# Building a Small Binder Against a Pterin Synthase, Residue by Residue

The target is 6-carboxy-5,6,7,8-tetrahydropterin synthase from a member of the Myxococcota, an enzyme family best known for its role in making queuosine, a modified base found in tRNA. The binder is a minibinder of 67 residues: three helices and a C-terminal tail. What each mutation does to binding is estimated from modeled structures, and neither the structures nor the estimates have been tested by experiment.

Target sequence: MWEISQETCFAAAHQLRLAPGEGERLHGHNWRVKATVRASRLDDRGFVLDFNDLGRILRELVEPYEHVFLNEIAPYDDVNPSAENIARVVADALAAKIDDARVSVNRVELWENDTCAATYFRS

Starting binder: NEERFLNLQAFLIAYLREEINRPYSDEEIQEIVDVIKERKGEDYTPEEVREAIQYLRDEGFYYDYYR

Structure prediction before any mutation:
């Protein structure tokens, strides 16, 4: 079993929907995104995937988040744009583009800053 | 309106990041106006951008404080 990973980042603002009087103010993060992909067999090149292909697909998925107010774009106009939900949404979207019989998206890690991260594991 | 101002604040937080505290020339402010128009299709005046920057400075927002 092998894993490979790739990272990208985006700067975006959000405002978590919390109980009245407990809400956070509008603020932003330099979000860091790390996706990890698994394979039980390497391809003929000896790869899980080309790192550049994984990186390109991940970049394309998060590019709509760059310099936006996340609360106003789907699905975050409905679900709270927490790090946990963003990690899940990105992981599921990445799997829809990558998963096949040999290769699967395992997890996405999303960092709000240098020390705070949420990880979503696909089943 | 409030949504318009909130959206401007959100863009500036994400775009300027730590640089929100440095001074900006009129030319740099106009460049920000132009970037917002190009990326978001929104028309803000230089005065609106300067007011939003000052508001964010006065509020003392820190990325690491909030989720």
């Amino acid at each position: 079993m092998w894993e490979i990973s790739q990272e990208t980042c985006f700067a975006a603002a959000h405002q978590l929907r919390l109980a009245p009087g407990e809400g956070e103010r509008l603020h932003g993060h330099n979000w860091r995104v790390k996706a990890t992909v698994r394979a039980s067999r390497l391809d003929d090149r000896g790869f899980v995937l080309d790192f550049n292909d994984l990186g390109r697909i991940l970049r394309e998925l998060v590019e709509p988040y760059e310099h936006v107010f996340l609360n106003e774009i789907a699905p975050y106009d409905d679900v709270n744009p927490s790090a946990e939900n963003i990690a899940r949404v990105v992981a599921d979207a990445l799997a829809a583009k990558i998963d096949d019989a040999r290769v699967s998206v395992n997890r996405v890690e999303l960092w709000e800053n240098d020390t705070c991260a949420a990880t979503y594991f696909r089943s | 309106n409030e949504e318009r101002f909130l959206n401007l604040q959100a863009f500036l937080i994400a775009y300027l990041r730590e640089e929100i505290n440095r001074p900006y020339s009129d030319e740099e402010i106009q460049e920000i106006v132009d970037v917002i128009k190009e990326r978001k299709g929104e028309d803000y005046t230089p005065e609106e951008v300067r007011e939003a920057i000052q508001y964010l400075r006065d509020e003392g927002f820190y990325y690491d404080y909030y989720r």

In the starting model, the binder's helix 1 lies across a mostly greasy patch. Its Leu6, Gln9, Ala10 and Ile13 meet the target's Leu26, with Phe69 and His27 close by, while its Phe11, Ala14 and Tyr15 reach the target's His67. Helix 2 adds Arg39 and Lys40 near that histidine. At the end of helix 3, the binder's Glu59 pairs with the target's Arg25, and the tail runs past the target's His27 and His29 to a salt bridge between the binder's Arg67 and the target's Glu84. Each round mutates the running best, meaning the strongest predicted design so far, and the starting binder is the first to hold that place.

## Helix 1 and its neighbors

Round 1 combines leucine 6 to isoleucine, isoleucine 36 to valine and tyrosine 55 to glutamine. Leu6 packs against the target's Leu26 and Phe69; the other two have no steady contact with the target. Should the three be adopted, the target is predicted to be held about equally tightly, so the running best stays. Ile6 keeps Phe69 but loses Leu26, as does the binder's Gln9. One similar-sized greasy side chain replaces another, which may be why little changes.

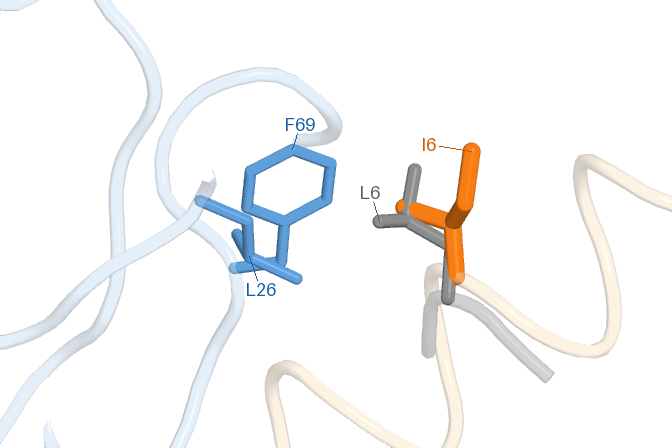
Leucine 6 to isoleucine beside the target's Leu26 and Phe69, with the old side chain in gray, the new one in orange and the target's residues in blue. The close-ups each come from a single predicted structure, whose polar contacts are dashed; the text goes by what most predictions agree on, which may be fewer bonds.

Round 2 combines asparagine 7 to arginine, arginine 39 to glutamate and phenylalanine 61 to aspartate. Asn7 only grazes the target's Phe69 and Glu72, Arg39 hydrogen-bonds to His67, and Phe61 packs on Arg25. The triple variant's affinity for the target is estimated to be far higher than that of the running best, and it takes over that place. Arg7 now forms a salt bridge with the target's Glu72, Glu39 keeps a hydrogen bond to His67, and Asp61 has no steady contact. The new pairing of opposite charges at position 7 is a plausible contributor, but the three mutations are never separated.

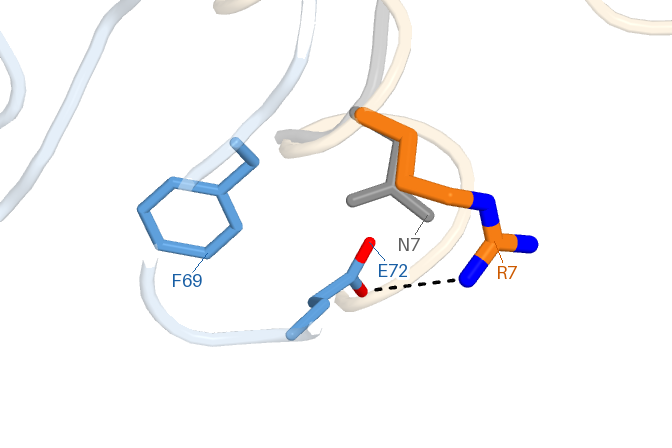
Asparagine 7 to arginine beside the target's Phe69 and Glu72.

## The C-terminal tail

Round 3 makes one mutation, tyrosine 66 to glycine. Tyr66 packs on the target's Glu24, Arg25 and His27. In the variant, the interaction with the target is predicted to be preserved at much the same strength, and the running best is unchanged. Gly66 makes only glancing contacts, but the binder's Asp61 gains a salt bridge with Arg25, and its Tyr63 packs on Gly28 and His29. These may make up for the lost ring.

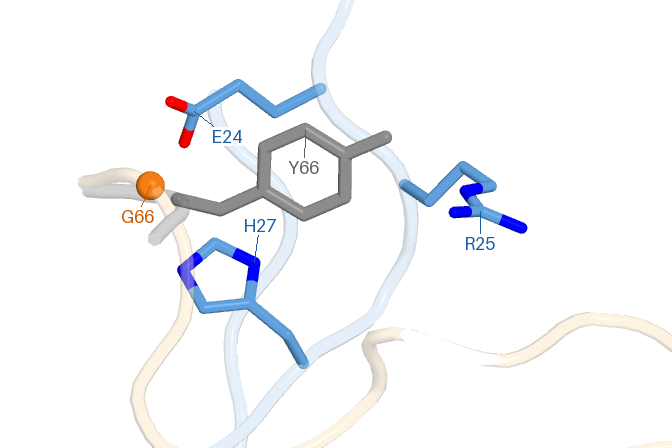
Tyrosine 66 to glycine beside the target's Glu24, Arg25 and His27.

Round 4 pairs tyrosine 62 to serine with aspartate 64 to glutamate. Tyr62 lightly touches the target's Arg25, and Asp64 has no steady contact. Relative to the running best, the pair seems to leave complex formation with the target essentially unaffected in the model, and it is not carried forward. Neither new side chain finds a steady partner. With so little contact at either position before or after, a small effect is unsurprising.

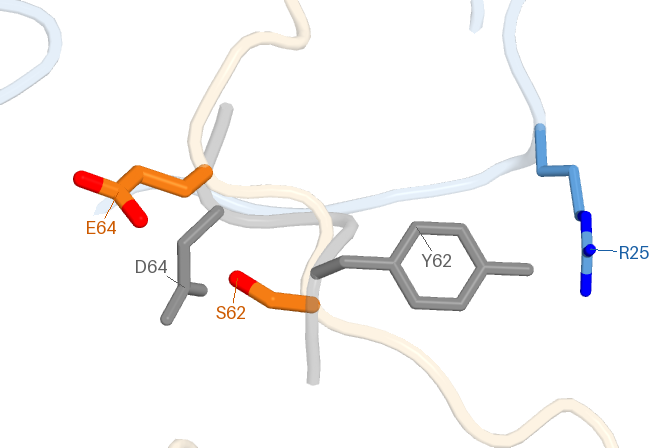
Tyrosine 62 to serine and aspartate 64 to glutamate, near the target's Arg25.

Round 5 combines proline 23 to glutamate, tyrosine 62 to serine and tyrosine 66 to glycine. Pro23 touches nothing on the target, Tyr62 grazes Arg25, and Tyr66 packs on Glu24, Arg25 and His27. In terms of binding the target, the trio presumably makes the binder about on par with the running best, which remains in place. The binder's Glu59 loses its salt bridge with Arg25, while Ser62 pairs backbone to backbone with Gly28 and Tyr63 reaches Asn30. Gains and losses may roughly cancel.

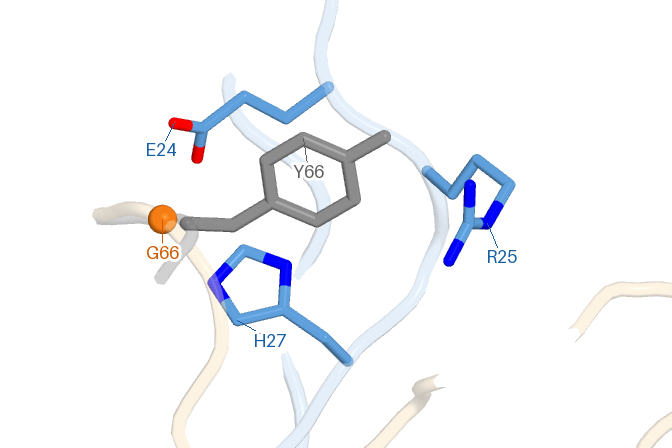
Tyrosine 66 to glycine, from the triple variant, beside the target's Glu24, Arg25 and His27.

Round 6 tests aspartate 64 to glutamate alone, at a position with no steady contact. Should it be adopted, the model expects the target to be held about as tightly as before, so the running best stands. Glu64 also lacks a steady contact, though the binder's Arg67 gains a salt bridge with the target's Glu112. The mutation keeps the negative charge and adds only a little length.

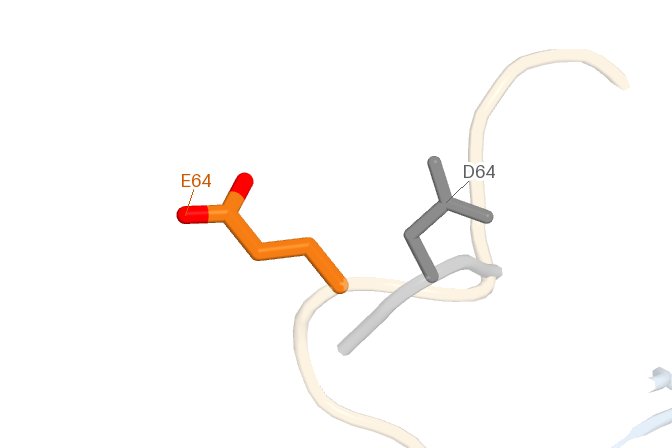
Aspartate 64 to glutamate, with no target residue close enough to be drawn.

## Tyrosine 15 and the tail

Round 7 changes tyrosine 15 to arginine, near the end of helix 1, where Tyr15 packs on the target's His67. The variant's affinity for the target is estimated to be far lower than that of the running best, and the mutation is dropped. Arg15 still packs on His67 and even hydrogen-bonds to it, so the contacts alone do not explain the drop. Losing an aromatic ring for a charged chain is one possible cause.

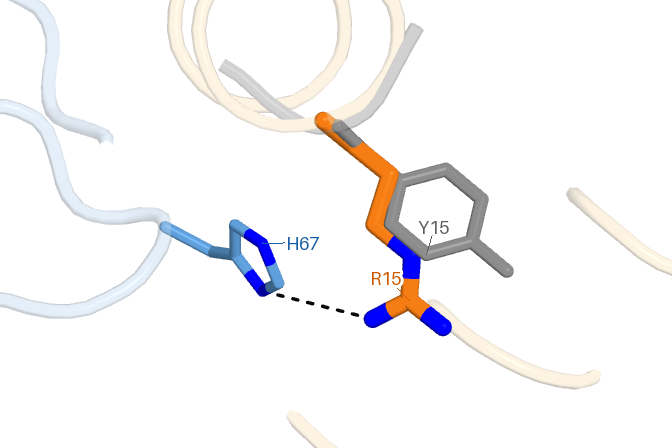
Tyrosine 15 to arginine beside the target's His67.

Round 8 pairs proline 23 to glutamate with tyrosine 66 to glycine. Pro23 has no steady contact, and Tyr66 packs on the target's Glu24, Arg25 and His27. In the variant, the interaction with the target is predicted to be broadly preserved, without displacing the running best. Glu23 still touches nothing, and Gly66 only skims the surface. The binder's Tyr63 now packs on and hydrogen-bonds to Asn30, which may offset the loss.

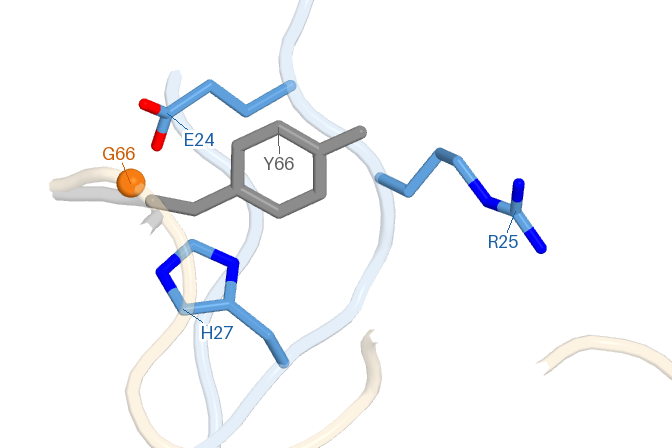
Tyrosine 66 to glycine, from the double variant, beside the target's Glu24, Arg25 and His27.

Round 9 changes tyrosine 63 to phenylalanine; Tyr63 makes slight contact with the target's His27. Relative to the running best, the mutation seems to leave complex formation with the target much as it was, by the model's estimate, and it is not adopted. Phe63 packs on Gly28 and His29. The ring stays and only its hydroxyl goes, a modest change that fits a modest effect.

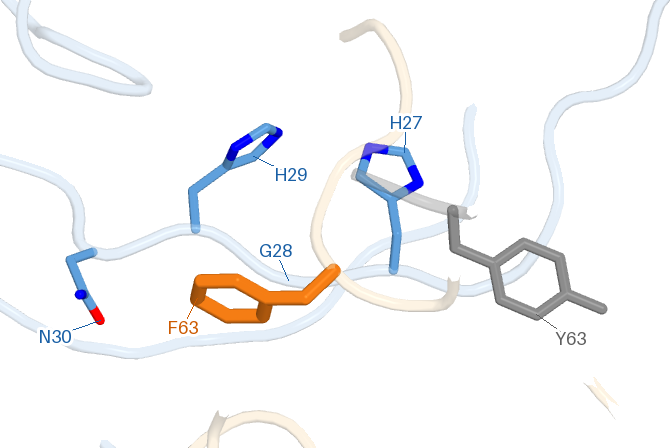
Tyrosine 63 to phenylalanine beside the target's His27, Gly28, His29 and Asn30.

## From helix 1 to aspartate 64

Round 10 pairs glutamate 3 to leucine with tyrosine 63 to phenylalanine. Glu3 brushes the target's Glu72, and Tyr63 lightly touches His27. In terms of binding the target, the pair presumably makes the binder superior to the running best, and it becomes the new one. Leu3 packs on Phe69 and Glu72, and Phe63 on Gly28, His29 and Asn30. Since phenylalanine 63 alone changes little, leucine 3 probably matters here, perhaps by replacing a negative charge near Glu72 with a greasy side chain that suits Phe69.

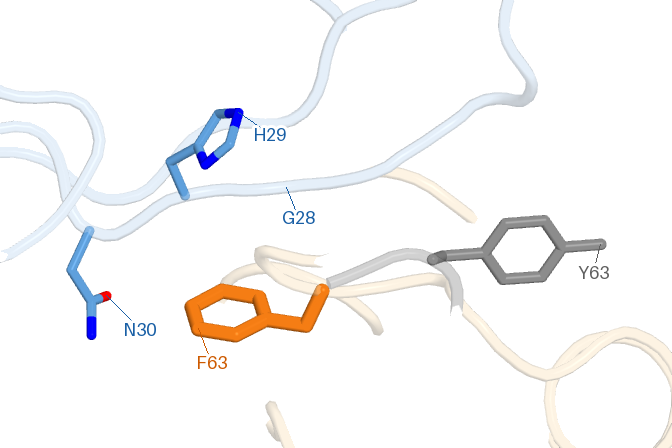
Tyrosine 63 to phenylalanine, from the double variant, beside the target's Gly28, His29 and Asn30.

Round 11 changes arginine 17 to lysine, just past helix 1, where Arg17 packs on and hydrogen-bonds to the target's Asn30. Should it be adopted, the target is predicted to be held more tightly, so lysine 17 joins the running best. Lys17 makes the same kinds of contact with Asn30, and the positive charge is kept. The contacts do not show where the gain comes from.

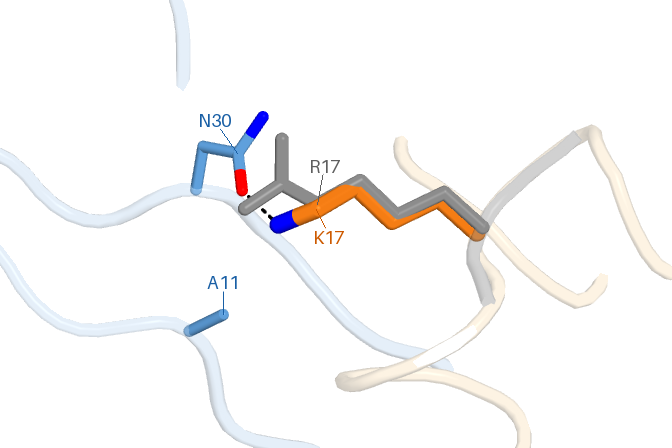
Arginine 17 to lysine beside the target's Ala11 and Asn30.

Round 12 pairs tyrosine 15 to isoleucine with aspartate 64 to glutamate. Tyr15 packs on His67. Asp64, idle in earlier models, now hydrogen-bonds to the target's His29 and Asn113 and pairs with Gly28 through its backbone. The double variant's affinity for the target is estimated to be far lower than that of the running best, which is kept. The model settles on no reliable placement, so new contacts cannot be read. Losing the aromatic ring at 15 may contribute, but the two changes are not separated.

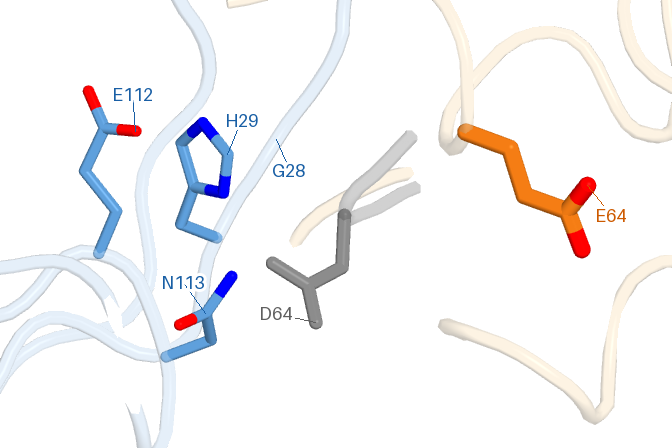
Aspartate 64 to glutamate, from the double variant, beside the target's Gly28, His29, Glu112 and Asn113.

Round 13 combines phenylalanine 11 to glycine, isoleucine 13 to leucine and aspartate 64 to asparagine. Phe11 packs on His67, Ile13 on Ala13, Leu26 and His27, and Asp64 bonds with Gly28, His29 and Asn113. In the variant, the interaction with the target is predicted to be greatly weakened, and the running best holds. Again no dependable pose emerges. Glycine leaves no side chain to cover His67, a likely but unisolated part of the loss.

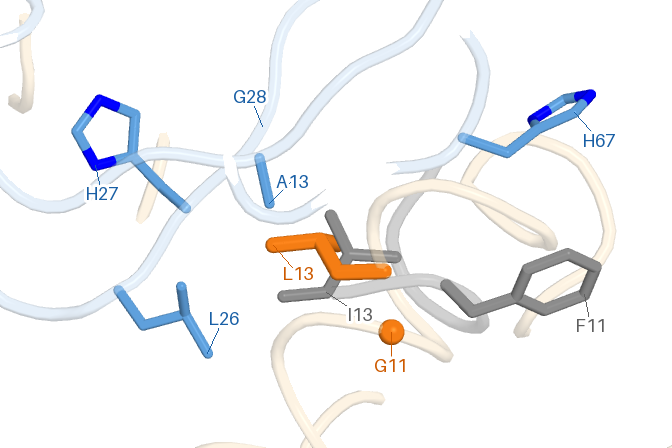
Phenylalanine 11 to glycine and isoleucine 13 to leucine, near the target's Ala13, Leu26, His27, Gly28 and His67.

## Both ends of the interface

Round 14 combines leucine 3 to methionine, tyrosine 62 to phenylalanine and aspartate 64 to isoleucine. Leu3 packs on Phe69 and Glu72, Tyr62 pairs with Gly28 through its backbone, and Asp64 bonds with Gly28, His29 and Asn113. Relative to the running best, the trio seems to strongly disfavor complex formation with the target, and it is set aside. Met3 keeps only Phe69, Phe62 barely reaches the surface, and Ile64 has no steady contact. A greasy side chain cannot replace aspartate's polar bonds, though the blame may be shared.

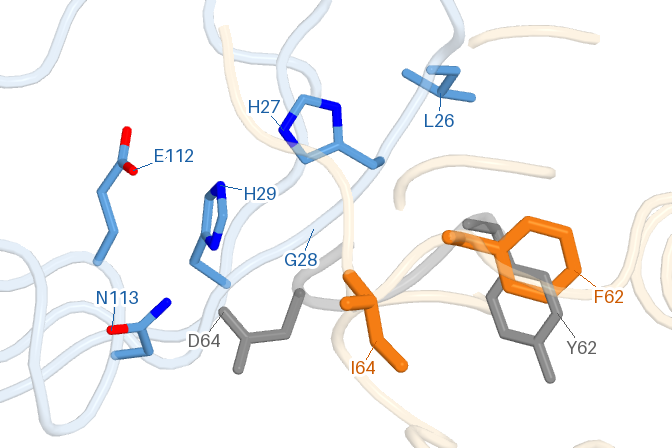
Tyrosine 62 to phenylalanine and aspartate 64 to isoleucine, near the target's Leu26, His27, Gly28, His29, Glu112 and Asn113.

Round 15 pairs lysine 17 to arginine with glutamate 59 to arginine. Lys17 packs on and hydrogen-bonds to Asn30; Glu59 forms a salt bridge with the target's Arg25. In terms of binding the target, the pair presumably makes the binder far inferior to the running best, which stays. Arg17 keeps its contacts with Asn30, but Arg59 sits close to Arg25, like charge against like. That clash is a reasonable suspect, although both positions change at once.

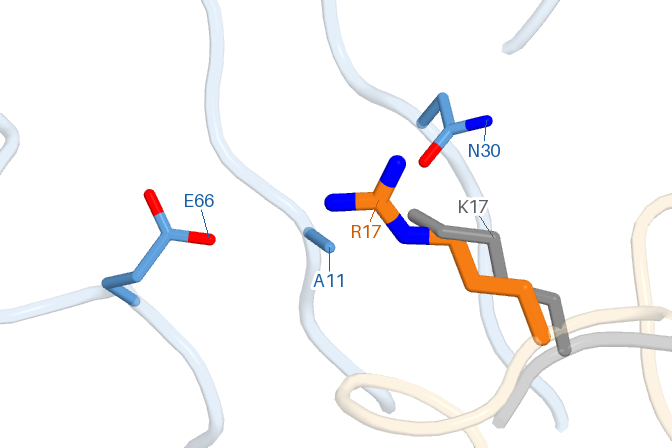
Lysine 17 to arginine, from the double variant, beside the target's Ala11, Asn30 and Glu66.

Round 16 changes arginine 67 to glutamate at the very end of the tail. Arg67 forms a salt bridge with the target's Glu84, and its backbone hydrogen-bonds to His14, His27 and His29. Should the mutation be adopted, the target is predicted to be held more weakly, so arginine stays. Glu67 only grazes Asp114, and the binder's Ile13 loses Ala13 and His27. A negative charge cannot form the salt bridge with Glu84, which probably accounts for part of the loss.

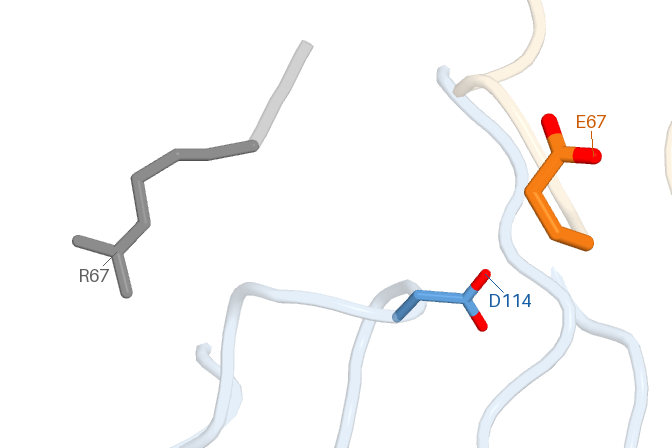
Arginine 67 to glutamate beside the target's Asp114.

Round 17 pairs leucine 3 to phenylalanine with tyrosine 62 to glutamine. Leu3 packs on Phe69 and Glu72, and Tyr62 pairs with Gly28 through its backbone. The double variant's affinity for the target is estimated to be far lower than that of the running best, which remains. Phe3 keeps Phe69 but not Glu72, Gln62 packs on His27 and keeps the backbone pairing, and Asp64 loses Asn113. These shifts look too small to explain so large a drop.

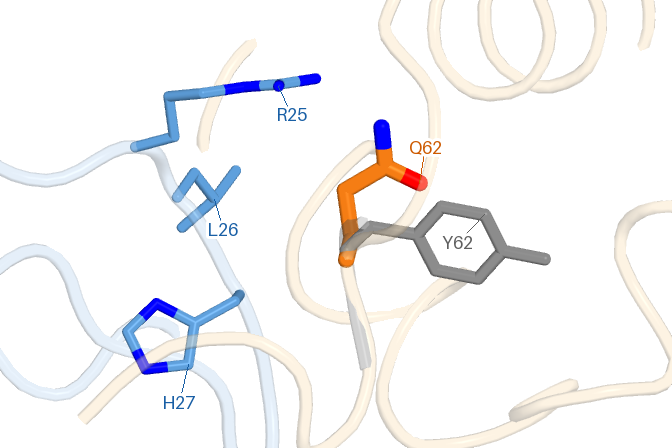
Tyrosine 62 to glutamine, from the double variant, beside the target's Arg25, Leu26 and His27.

Round 18 returns to tyrosine 66 to glycine, now on the improved background. Tyr66 packs on Arg25 and His27, and its backbone hydrogen-bonds to His29. In the variant, the interaction with the target is predicted to be preserved at about the same strength, so the running best keeps its tyrosine. Gly66 has only passing contacts, while the backbone of the binder's Tyr65 picks up a hydrogen bond to His27, perhaps in partial compensation.

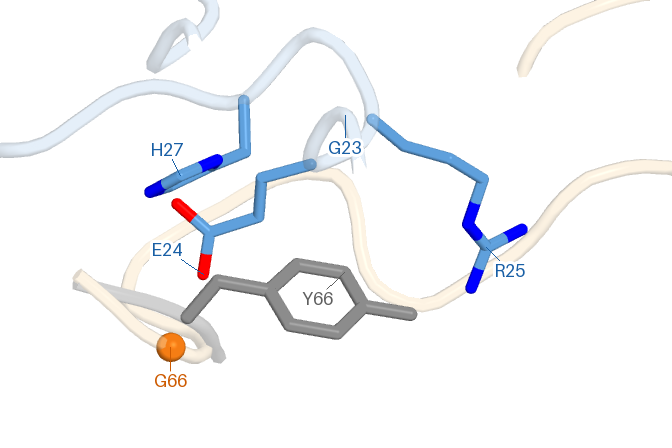
Tyrosine 66 to glycine beside the target's Gly23, Glu24, Arg25 and His27.

The overall best is the design from round 11, predicted to bind far better than the starting binder. It carries leucine 3, arginine 7, lysine 17, glutamate 39, aspartate 61 and phenylalanine 63.

Best design: NELRFLRLQAFLIAYLKEEINRPYSDEEIQEIVDVIKEEKGEDYTPEEVREAIQYLRDEGDYFDYYR

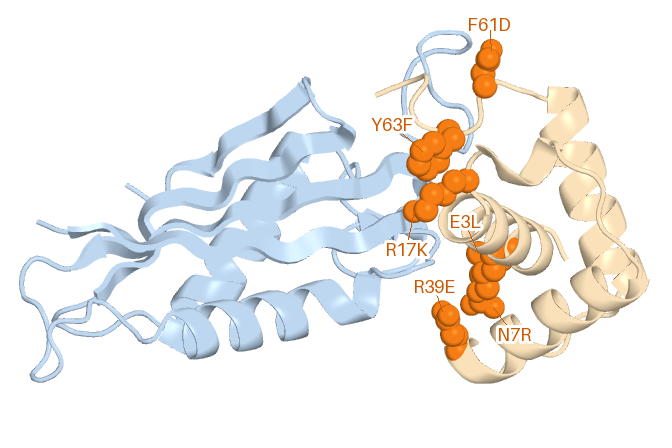
The whole complex, with the target in pale blue, the binder in pale orange and the side chains that differ from the start as orange spheres.

## What this target wants from a binder

The predictions favor a helix that is greasy in the middle and matched in charge at its edges. Against the target's Phe69 and Glu72, they favor leucine at position 3 and arginine at position 7, though each arrived with other mutations. Methionine and phenylalanine at position 3 appear only in failing combinations, so neither is judged alone. Leucine and isoleucine at position 6 look interchangeable.

Against His67, an aromatic residue at position 15 seems important: arginine fails there on its own, and isoleucine fails alongside a second change. Phe11 and Ile13 are best left alone, although their changes were tested only together. Near Asn30, lysine is preferred to arginine at position 17, for reasons the contacts do not reveal.

Charge needs care at the other end. An acid at position 59 suits the target's Arg25, and arginine there is a suspect in a failed pair. Arginine at position 67 suits Glu84, and glutamate alone weakens the prediction. Aspartate 64 is worth keeping once it bonds with His29 and Asn113: glutamate was harmless before those bonds formed, and every later replacement sits in a failing combination. Position 66 is forgiving, since glycine repeatedly costs little. What to avoid, then, is a charge that matches its neighbor on the target, or the loss of the aromatic ring facing His67.